# Fitting a minibinder to an acidic sheet and its edge

The site on this target, a Regulator of ribonuclease activity B domain-containing protein, poses a mixed chemical problem. Its β-sheet and neighboring helix present acidic side chains among hydrophobic ones, so a binder must cover nonpolar surface while replacing the hydrogen bonds that nearby carboxylates make with water.

Target sequence: MEFPTDDNGQILAEMHQEGVDLNKSHTLDFFILFEKQADAEKFAKVISEDDLAPATKHQKCPDTGVFEVLVSIEMVPDHQLITDMENYLESIANPLNGYGDGWGILAE

Starting minibinder, 69 residues: QTAREKFYDKAFDVLREIEEKKIIPLNSRSYRKLREKVKAVSSREELRKVFEENYGNVWAVVMHVELMQ

The predicted pose of the binder on its target:
Amino acid sequence: MEFPTDDNGQILAEMHQEGVDLNKSHTLDFFILFEKQADAEKFAKVISEDDLAPATKHQKCPDTGVFEVLVSIEMVPDHQLITDMENYLESIANPLNGYGDGWGILAE
Amino acid sequence: QTAREKFYDKAFDVLREIEEKKIIPLNSRSYRKLREKVKAVSSREELRKVFEENYGNVWAVVMHVELMQ
Repeated sequence: MEFPTDDNGQILAEMHQEGVDLNKSHTLDFFILFEKQADAEKFAKVISEDDLAPATKHQKCPDTGVFEVLVSIEMVPDHQLITDMENYLESIANPLNGYGDGWGILAE
Repeated sequence: QTAREKFYDKAFDVLREIEEKKIIPLNSRSYRKLREKVKAVSSREELRKVFEENYGNVWAVVMHVELMQ
């Protein structure tokens, strides 16, 4: 109903307006970027051992050399939970020279 | 030449899919930076220039969507 005014709050408001049920669990995909393949692989290994049991995928951009690790988590898209998850993932990624680039939900 | 052209064709398709709501809008800094510049142009030639000038953001958005699928 009321949403925070930051970027996460704005997208959640848009999702609600489009009829997404924010009270149920969805697969959220978090985007984490790295400049080196080895760092992306270390991050993915750490995350794969996490009790949250997230799914991960990664891919290299052939032209820029940047790598992305996608972290897929089943969760209720609550503003605080999303923000905490972004902070958590970045706390693991930043020492490996990685950074977050937000999140998304695939709709059908 | 061919790889870059294929990549830009894919970028066109990704942006179209986001606009058609087949993919719920991304909360991505790369997408937010790119979106306004894309909407300010009206031809493929102009859009290609936007893609060239913002290649890192274009690549990030394309890769986000590819990995989500």

All structures and binding changes here come from a model's predictions of each variant's interface; none is measured. Each round makes one or more swaps in the best design so far, and they carry forward only if predicted binding improves.

## The strand pairing and the third helix

Round 1 makes the swap P25I in the binder's strand, where Pro25 only grazes target Ile11. In the model, the swap seems strongly favorable to binding, and it is kept. Ile25 lies against target Ile11, Met15, Ile105 and Ala107 and forms a backbone hydrogen bond with Ile105, while binder Ile23 gains one with target Ala107. Proline has no amide hydrogen to donate, so its replacement probably extends the strand pairing while also filling a hydrophobic patch.

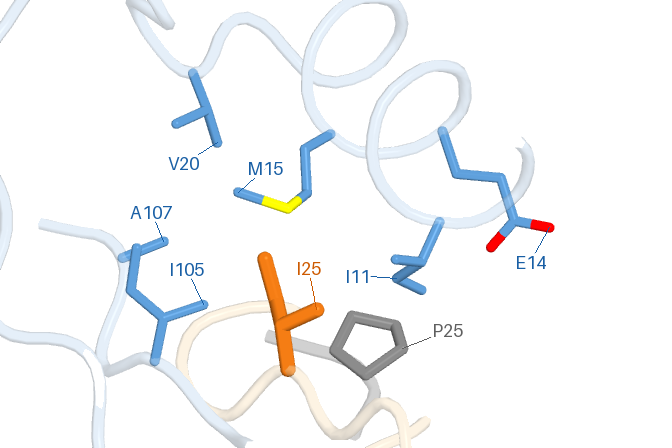
P25I is shown with the old side chain gray, the new one orange and target residues, including Ile11, Met15, Ile105 and Ala107, blue. The close-ups each come from a single predicted structure, whose polar contacts are dashed; the discussion ignores those that don't recur across predictions.

Round 2 tries E66S in the binder's third helix, where Glu66 hydrogen-bonds to target Gln59. It would seem that this leaves predicted affinity lower. Ser66 hardly reaches Gln59, and is probably too short to sustain the bond.

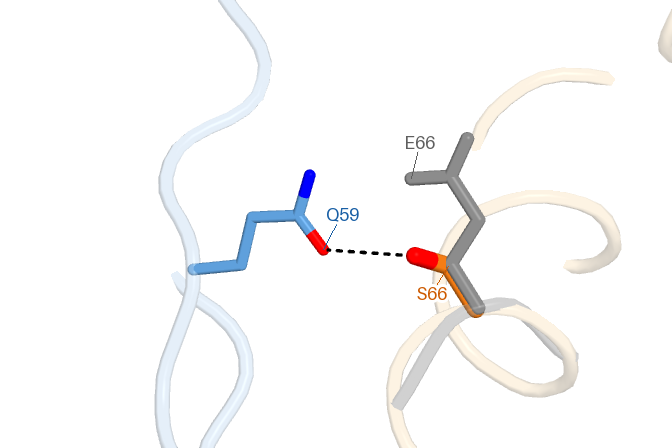
E66S is shown beside target Gln59.

Round 3 tries I25F, replacing the isoleucine that contacts target Ile11, Met15, Ile105 and Ala107. Taken on its own, the swap appears binding-neutral in the model, so Ile25 stays. Phe25 keeps those contacts and the backbone bond, and also reaches target Glu14, Glu18 and Val20. Once the backbone is paired and the patch covered, extra bulk apparently adds little.

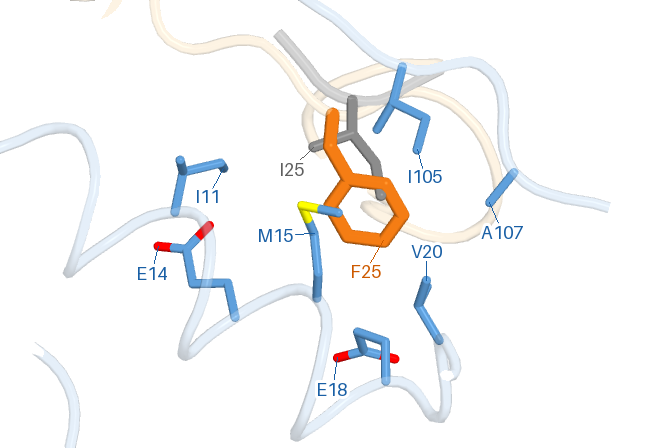
I25F is shown among target Ile11, Glu14, Met15, Glu18, Val20, Ile105 and Ala107.

## The polar turn, the sheet face and the periphery

Round 4 combines S28R, S30Q and L67R. Binder Ser28 and Ser30, at the turn into the second helix, hydrogen-bond to target Asp101, while third-helix Leu67 rests on target Lys57, Gln59, Glu68 and Leu70. Set against the best design so far, the variant's computed binding is far inferior. The model cannot place it reliably, so its contacts are unknown. Long side chains may crowd the turn, or arginine may suit the leucine's seat poorly.

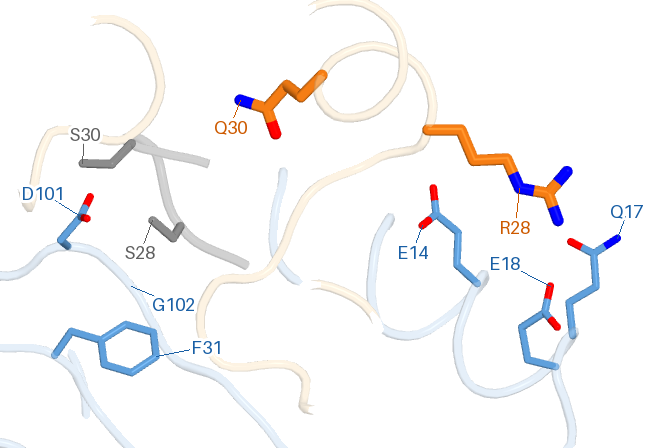
S28R and S30Q are shown near target Phe31, Asp101 and Gly102, with the variant laid onto the earlier design's pose.

Round 5 introduces S30Y, W59Y and M68Y. Binder Ser30 bonds to target Asp101; in the third helix, Trp59 covers target Cys61 and Pro62, and Met68 nestles among target Asp29, Phe31, Gly104, Ile105 and Leu106. Relative to the best design so far, this variant is predicted to bind far worse. No dependable complex emerges. A rigid ring may fit badly where a small serine or flexible methionine sits, but no one swap can be blamed.

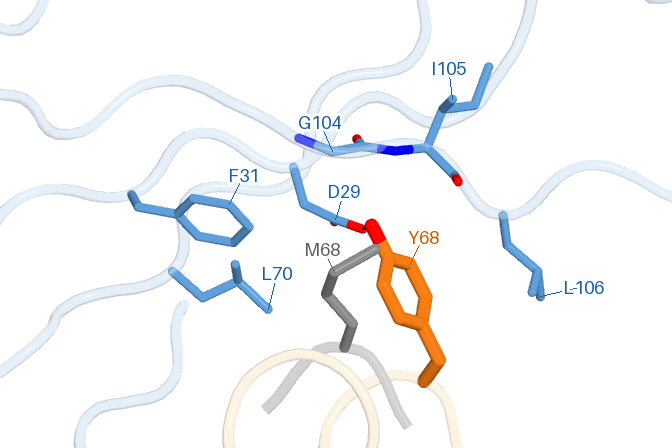
M68Y is shown with target Asp29, Phe31, Leu70 and Gly104 to Leu106.

Round 6 makes A3L in the binder's first helix, where Ala3 has no lasting contact with the target. When binding is computed, the result is rough parity with the best design so far, and the swap is dropped. Leu3 finds no steady partner either, which probably explains the indifference. Shifts elsewhere, including a salt bridge from binder Arg4 to target Asp63, bring no net benefit.

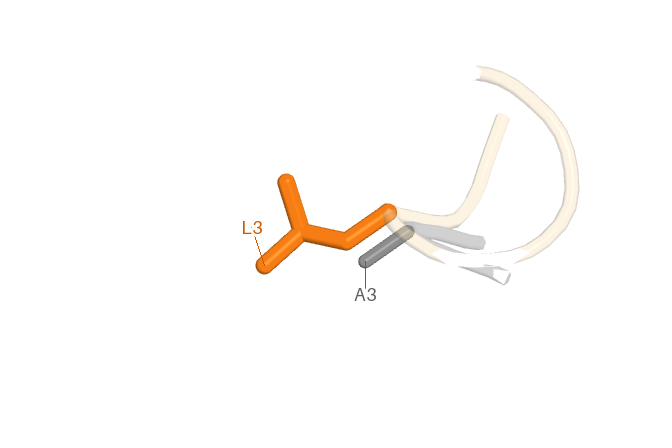
A3L is shown, with no target residue near enough to draw.

Round 7 combines S28R, R32M and Q69M. Binder Ser28 bonds to target Asp101, second-helix Arg32 forms a salt bridge with target Asp7, and terminal Gln69 brushes target Lys57. These swaps seem strongly unfavorable to predicted binding. The variant's placement is uncertain, though removing polar partners from both aspartates is a plausible cause.

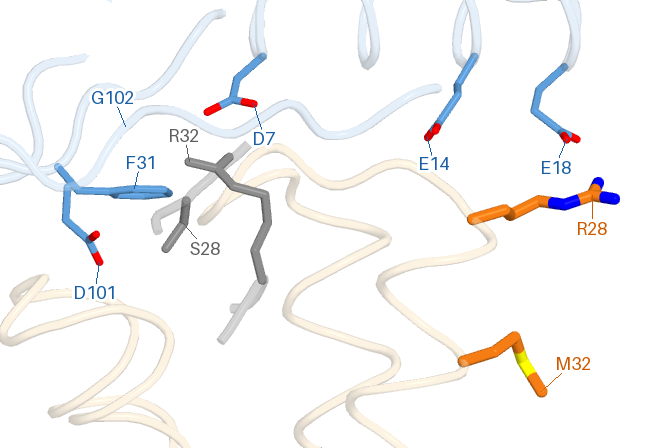
S28R and R32M are shown near target Asp7, Phe31 and Asp101, with the variant laid onto the earlier design's pose.

Round 8 tries L26V, M63D and M68L. The binder's strand residue Leu26 touches target Phe31, third-helix Met63 lies on target Cys61 and Glu68, and Met68 spans target Asp29, Phe31 and Gly104 to Leu106. It would seem that the combination leaves modelled affinity lower. Val26 only skims Phe31, Leu68 no longer reaches Leu106, and binder Ser28 loses its bonds to target Asp101. The new aspartate hydrogen-bonds to target Gln59 but sits close to target Glu68. Charge repulsion and looser packing may both contribute.

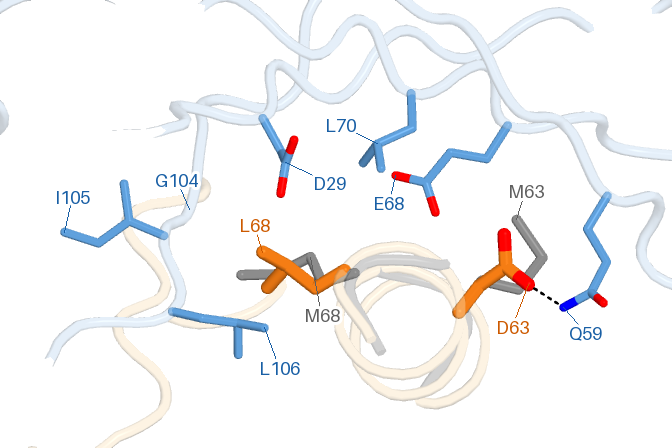
M68L and M63D are shown with target Asp29, Gln59, Glu68 and Gly104 to Leu106.

Round 9 makes A60N in the third helix, where binder Ala60 lightly touches target Glu68 and Asp101. By itself, the swap appears neutral for predicted binding and is not adopted here. Asn60 also approaches target Leu33 and Val66, but all its contacts remain glancing, probably too slight to matter.

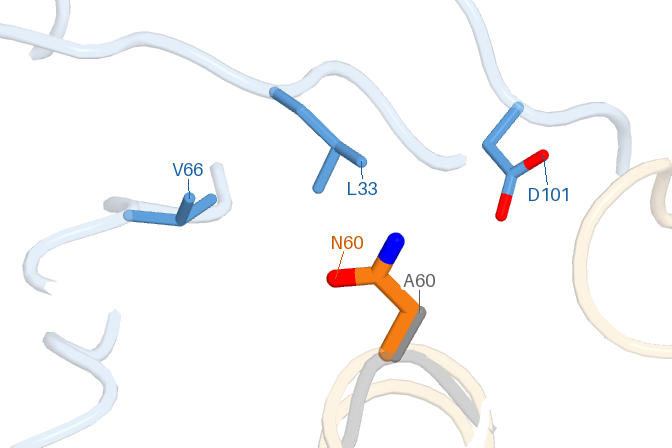
A60N is shown near target Leu33, Val66 and Asp101.

Round 10 tries M63K, replacing the methionine that lies on target Cys61 and Glu68. Compared with the best design so far, the variant's predicted binding is inferior. Lys63 scarcely meets target Gln59 and Glu68 and forms no salt bridge. Binder Ser28 also loses its bonds to target Asp101, and Ile25 its packing against target Ile105. Lysine apparently gives up methionine's packing without putting its charge to use.

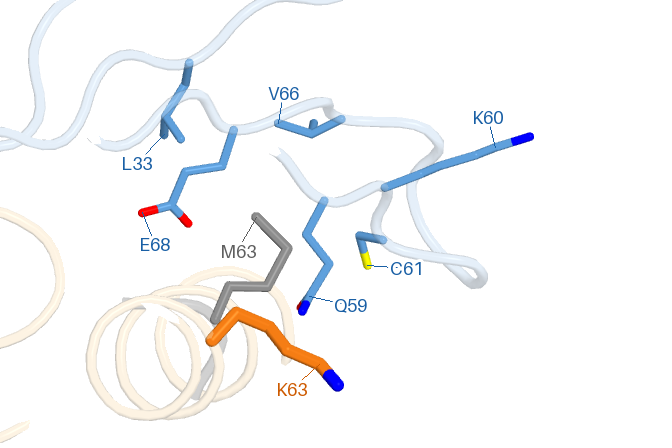
M63K is shown with target Gln59, Cys61, Val66 and Glu68.

## The end of the strand and the tip of the third helix

Round 11 combines N27E, S28N and L67F. Binder Asn27 hydrogen-bonds to target Asn8, contacts target Ile11 and Trp103, and pairs with the Trp103 backbone. Binder Ser28 holds target Asp101, and Leu67 sits over target Lys57, Gln59, Glu68 and Leu70. Relative to the best design so far, the variant is expected to bind far worse. It has no trustworthy modelled position. An added carboxylate near an acidic surface could be costly, as could either larger side chain.

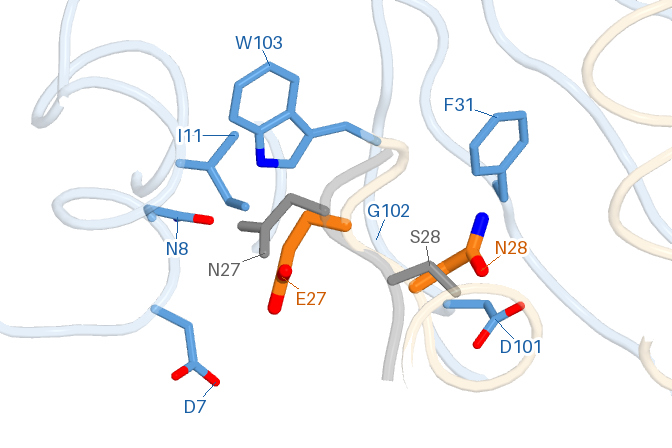
N27E and S28N are shown with target Asp7, Asn8, Asp101 and Trp103.

Round 12 makes N27S, S30W and W59L, at binder positions that respectively bond to target Asn8, bond to target Asp101, and cover target Cys61 and Pro62. The computed result for binding is a large loss. Ser27 hydrogen-bonds to target Trp103 but not Asn8, and Leu59 contacts target Cys61 and Asp63. Trp30 bonds to Asp101 through its side chain but loses the backbone bond, and binder Ser28 loses part of its hold on the same aspartate. Erosion of this polar network is a likely contributor.

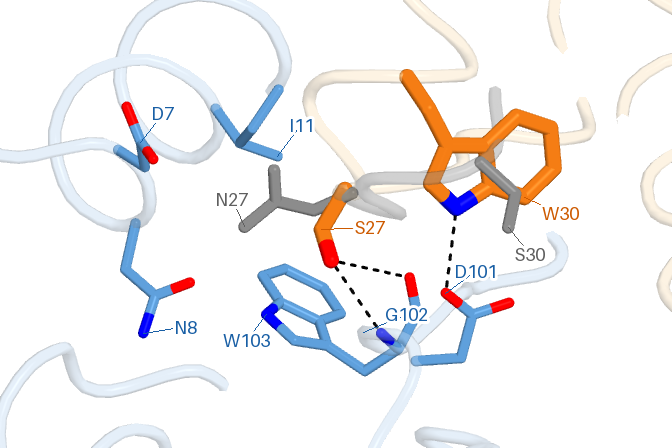
N27S and S30W are shown with target Asn8, Ile11, Asp101 and Trp103.

Round 13 tries L67T alone. Binder Leu67 contacts target Lys57, Gln59, Glu68 and Leu70, and its backbone bonds to Lys57. Placed in the best design so far, the swap seems unfavorable to predicted binding. Thr67 keeps the backbone bond and adds a hydrogen bond to Glu68, but stops packing against Lys57, and binder His64 stops packing against Glu68. The new bond apparently does not repay the loss of leucine's broader nonpolar surface.

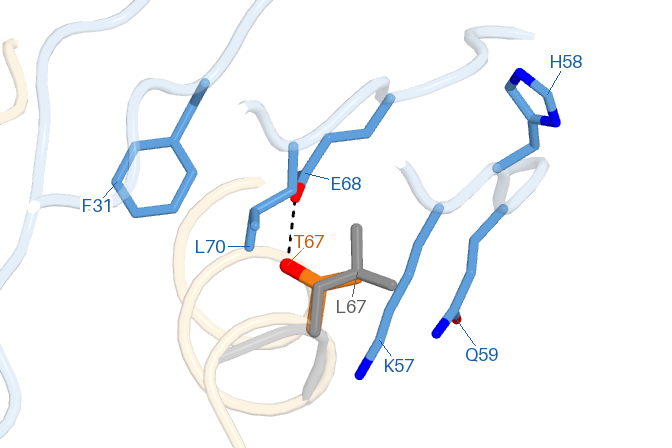
L67T is shown with target Lys57, Gln59, Glu68 and Leu70.

Round 14 combines N27S, H64Y and E66D. Binder Asn27 bonds to target Asn8 and Glu66 to target Gln59, while His64 rests on target Phe31 and hydrogen-bonds to target Glu68 and Asp101. It would seem that these swaps leave predicted affinity far lower. The model finds no convincing arrangement to inspect. Tyrosine probably cannot bridge the carboxylates as the compact imidazole does, although the shortened side chains may share responsibility.

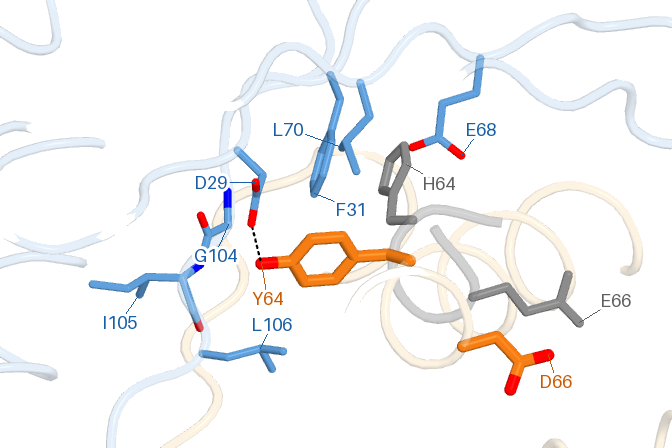
H64Y and E66D are shown with target Asp29, Phe31, Glu68 and Leu70.

## Around target Glu68 and across the sheet

Round 15 brings together K33E, A60N and M63R. Binder Lys33, in the second helix, has no stable target contact, Ala60 grazes target Glu68 and Asp101, and Met63 lies on target Cys61 and Glu68. Taken as a set, the swaps appear to favor binding in the model, and all are kept. Arg63 lies along target Gln59 and Glu68 and forms a salt bridge with Glu68, whereas Glu33 has no steady partner and Asn60 remains marginal.

Arginine is the likeliest contributor, since A60N alone is neutral, but no variant separates it from the other swaps. Its longer reach and flat guanidinium group may permit the packing and charge pairing that lysine misses in round 10.

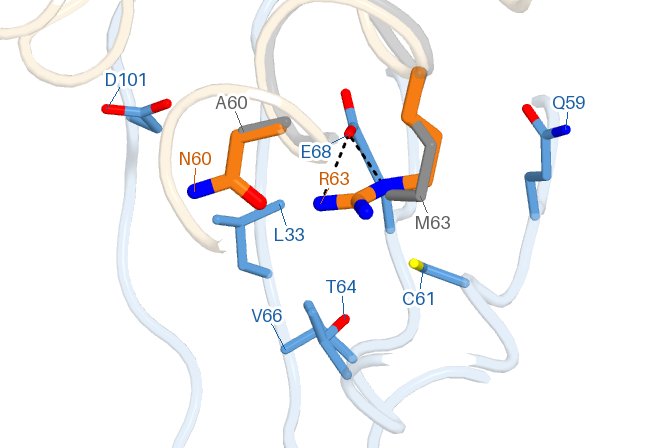
M63R and A60N are shown with target Leu33, Gln59, Val66, Glu68 and Asp101.

Round 16 tries R29H, W59Y and M68Y. The backbone of binder Arg29 bonds to target Asp101, Trp59 now covers target Cys61, Asp63 and Thr64, and Met68 contacts target Asp29, Phe31 and Gly104 to Leu106. Set against the best design so far, the variant's modelled binding is far inferior. His29 keeps the backbone bond, but Tyr59 covers only Cys61. Tyr68 hydrogen-bonds to Asp29 and the target backbone while giving up packing with Phe31, Ile105 and Leu106. Binder Arg63 loses its salt bridge, and Glu66 its bond to target Gln59, suggesting that the tyrosines unseat the third helix.

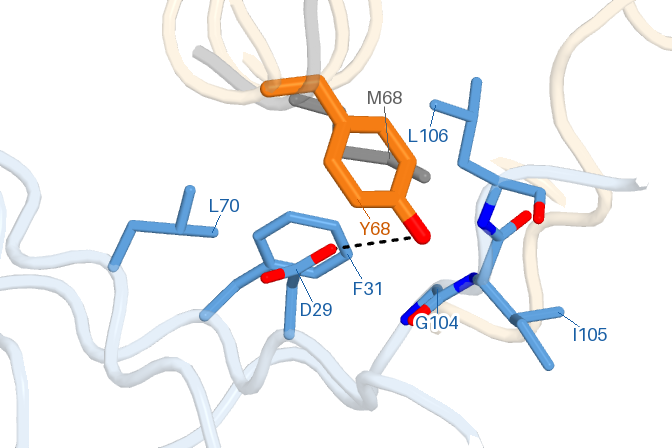
M68Y is shown among target Asp29, Phe31, Gly104, Ile105 and Leu106.

Round 17 makes I25P, E33K and R63M, leaving Asn60 as the only difference from the start. Binder Ile25 pairs with target Ile105 and covers the adjacent hydrophobic patch, Glu33 has no steady contact, and Arg63 pairs with target Glu68. Relative to the best design so far, the variant is predicted to bind far worse. Its position is too uncertain to assign contacts, but round 1 suggests that proline's missing amide hydrogen matters, and losing the salt bridge may add to the cost.

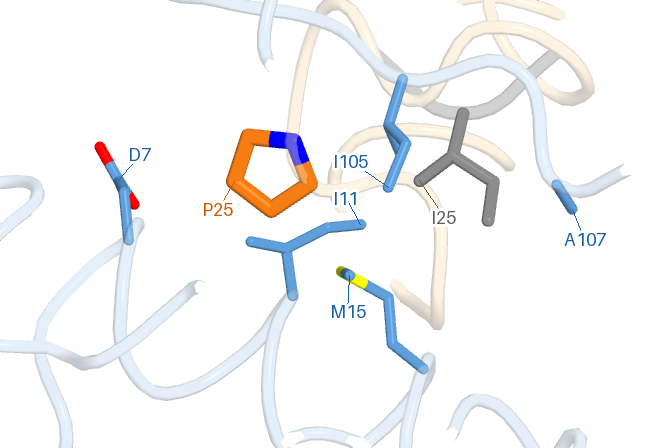
I25P is shown near target Ile11, Met15, Ile105 and Ala107, with the variant laid onto the earlier design's pose.

## The whole interface

The best design overall comes from round 15 and carries P25I, K33E, A60N and M63R. Its interface is modelled with confidence, and it is predicted to bind far better than the start.

Final sequence: QTAREKFYDKAFDVLREIEEKKIIILNSRSYRELREKVKAVSSREELRKVFEENYGNVWNVVRHVELMQ

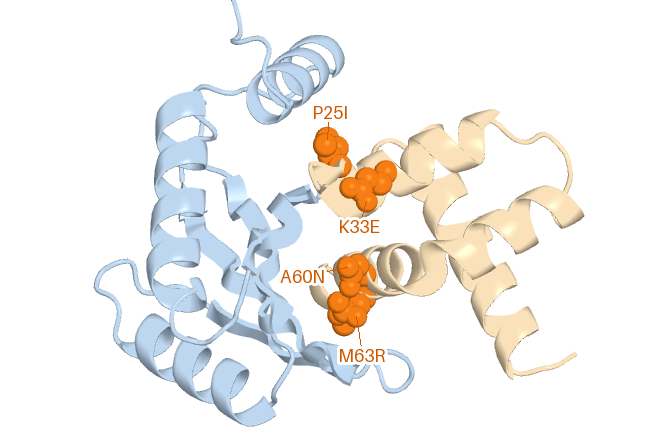
The final complex is shown with the target pale blue, the binder pale orange and the side chains that differ from the start as orange spheres.

The predictions favor a binder whose backbone pairs with target Trp103, Ile105 and Ala107. Binder position 25 needs a backbone amide hydrogen, which argues against proline, and hydrophobic isoleucine and phenylalanine serve about equally. Beyond it, they favor compact polar binder residues: Asn27 for target Asn8, and Ser28 and Ser30 for target Asp101, with Arg32 facing target Asp7. Bulk at either serine is best avoided, though the evidence for this whole stretch comes from combined swaps.

On the binder's third helix, single swaps support a long hydrogen-bonding Glu66 and a nonpolar Leu67 over shorter replacements. Combined swaps point to a broad Trp59, an Arg63 paired with target Glu68, a His64 bridging target Glu68 and Asp101, and a flexible Met68 against target Phe31 and Leu106. The predictions discourage lysine at binder position 63 and, less directly, aspartate there or tyrosine at positions 59, 64 and 68. On this target, a new charge or hydrogen bond seems worth having only if the surrounding packing survives.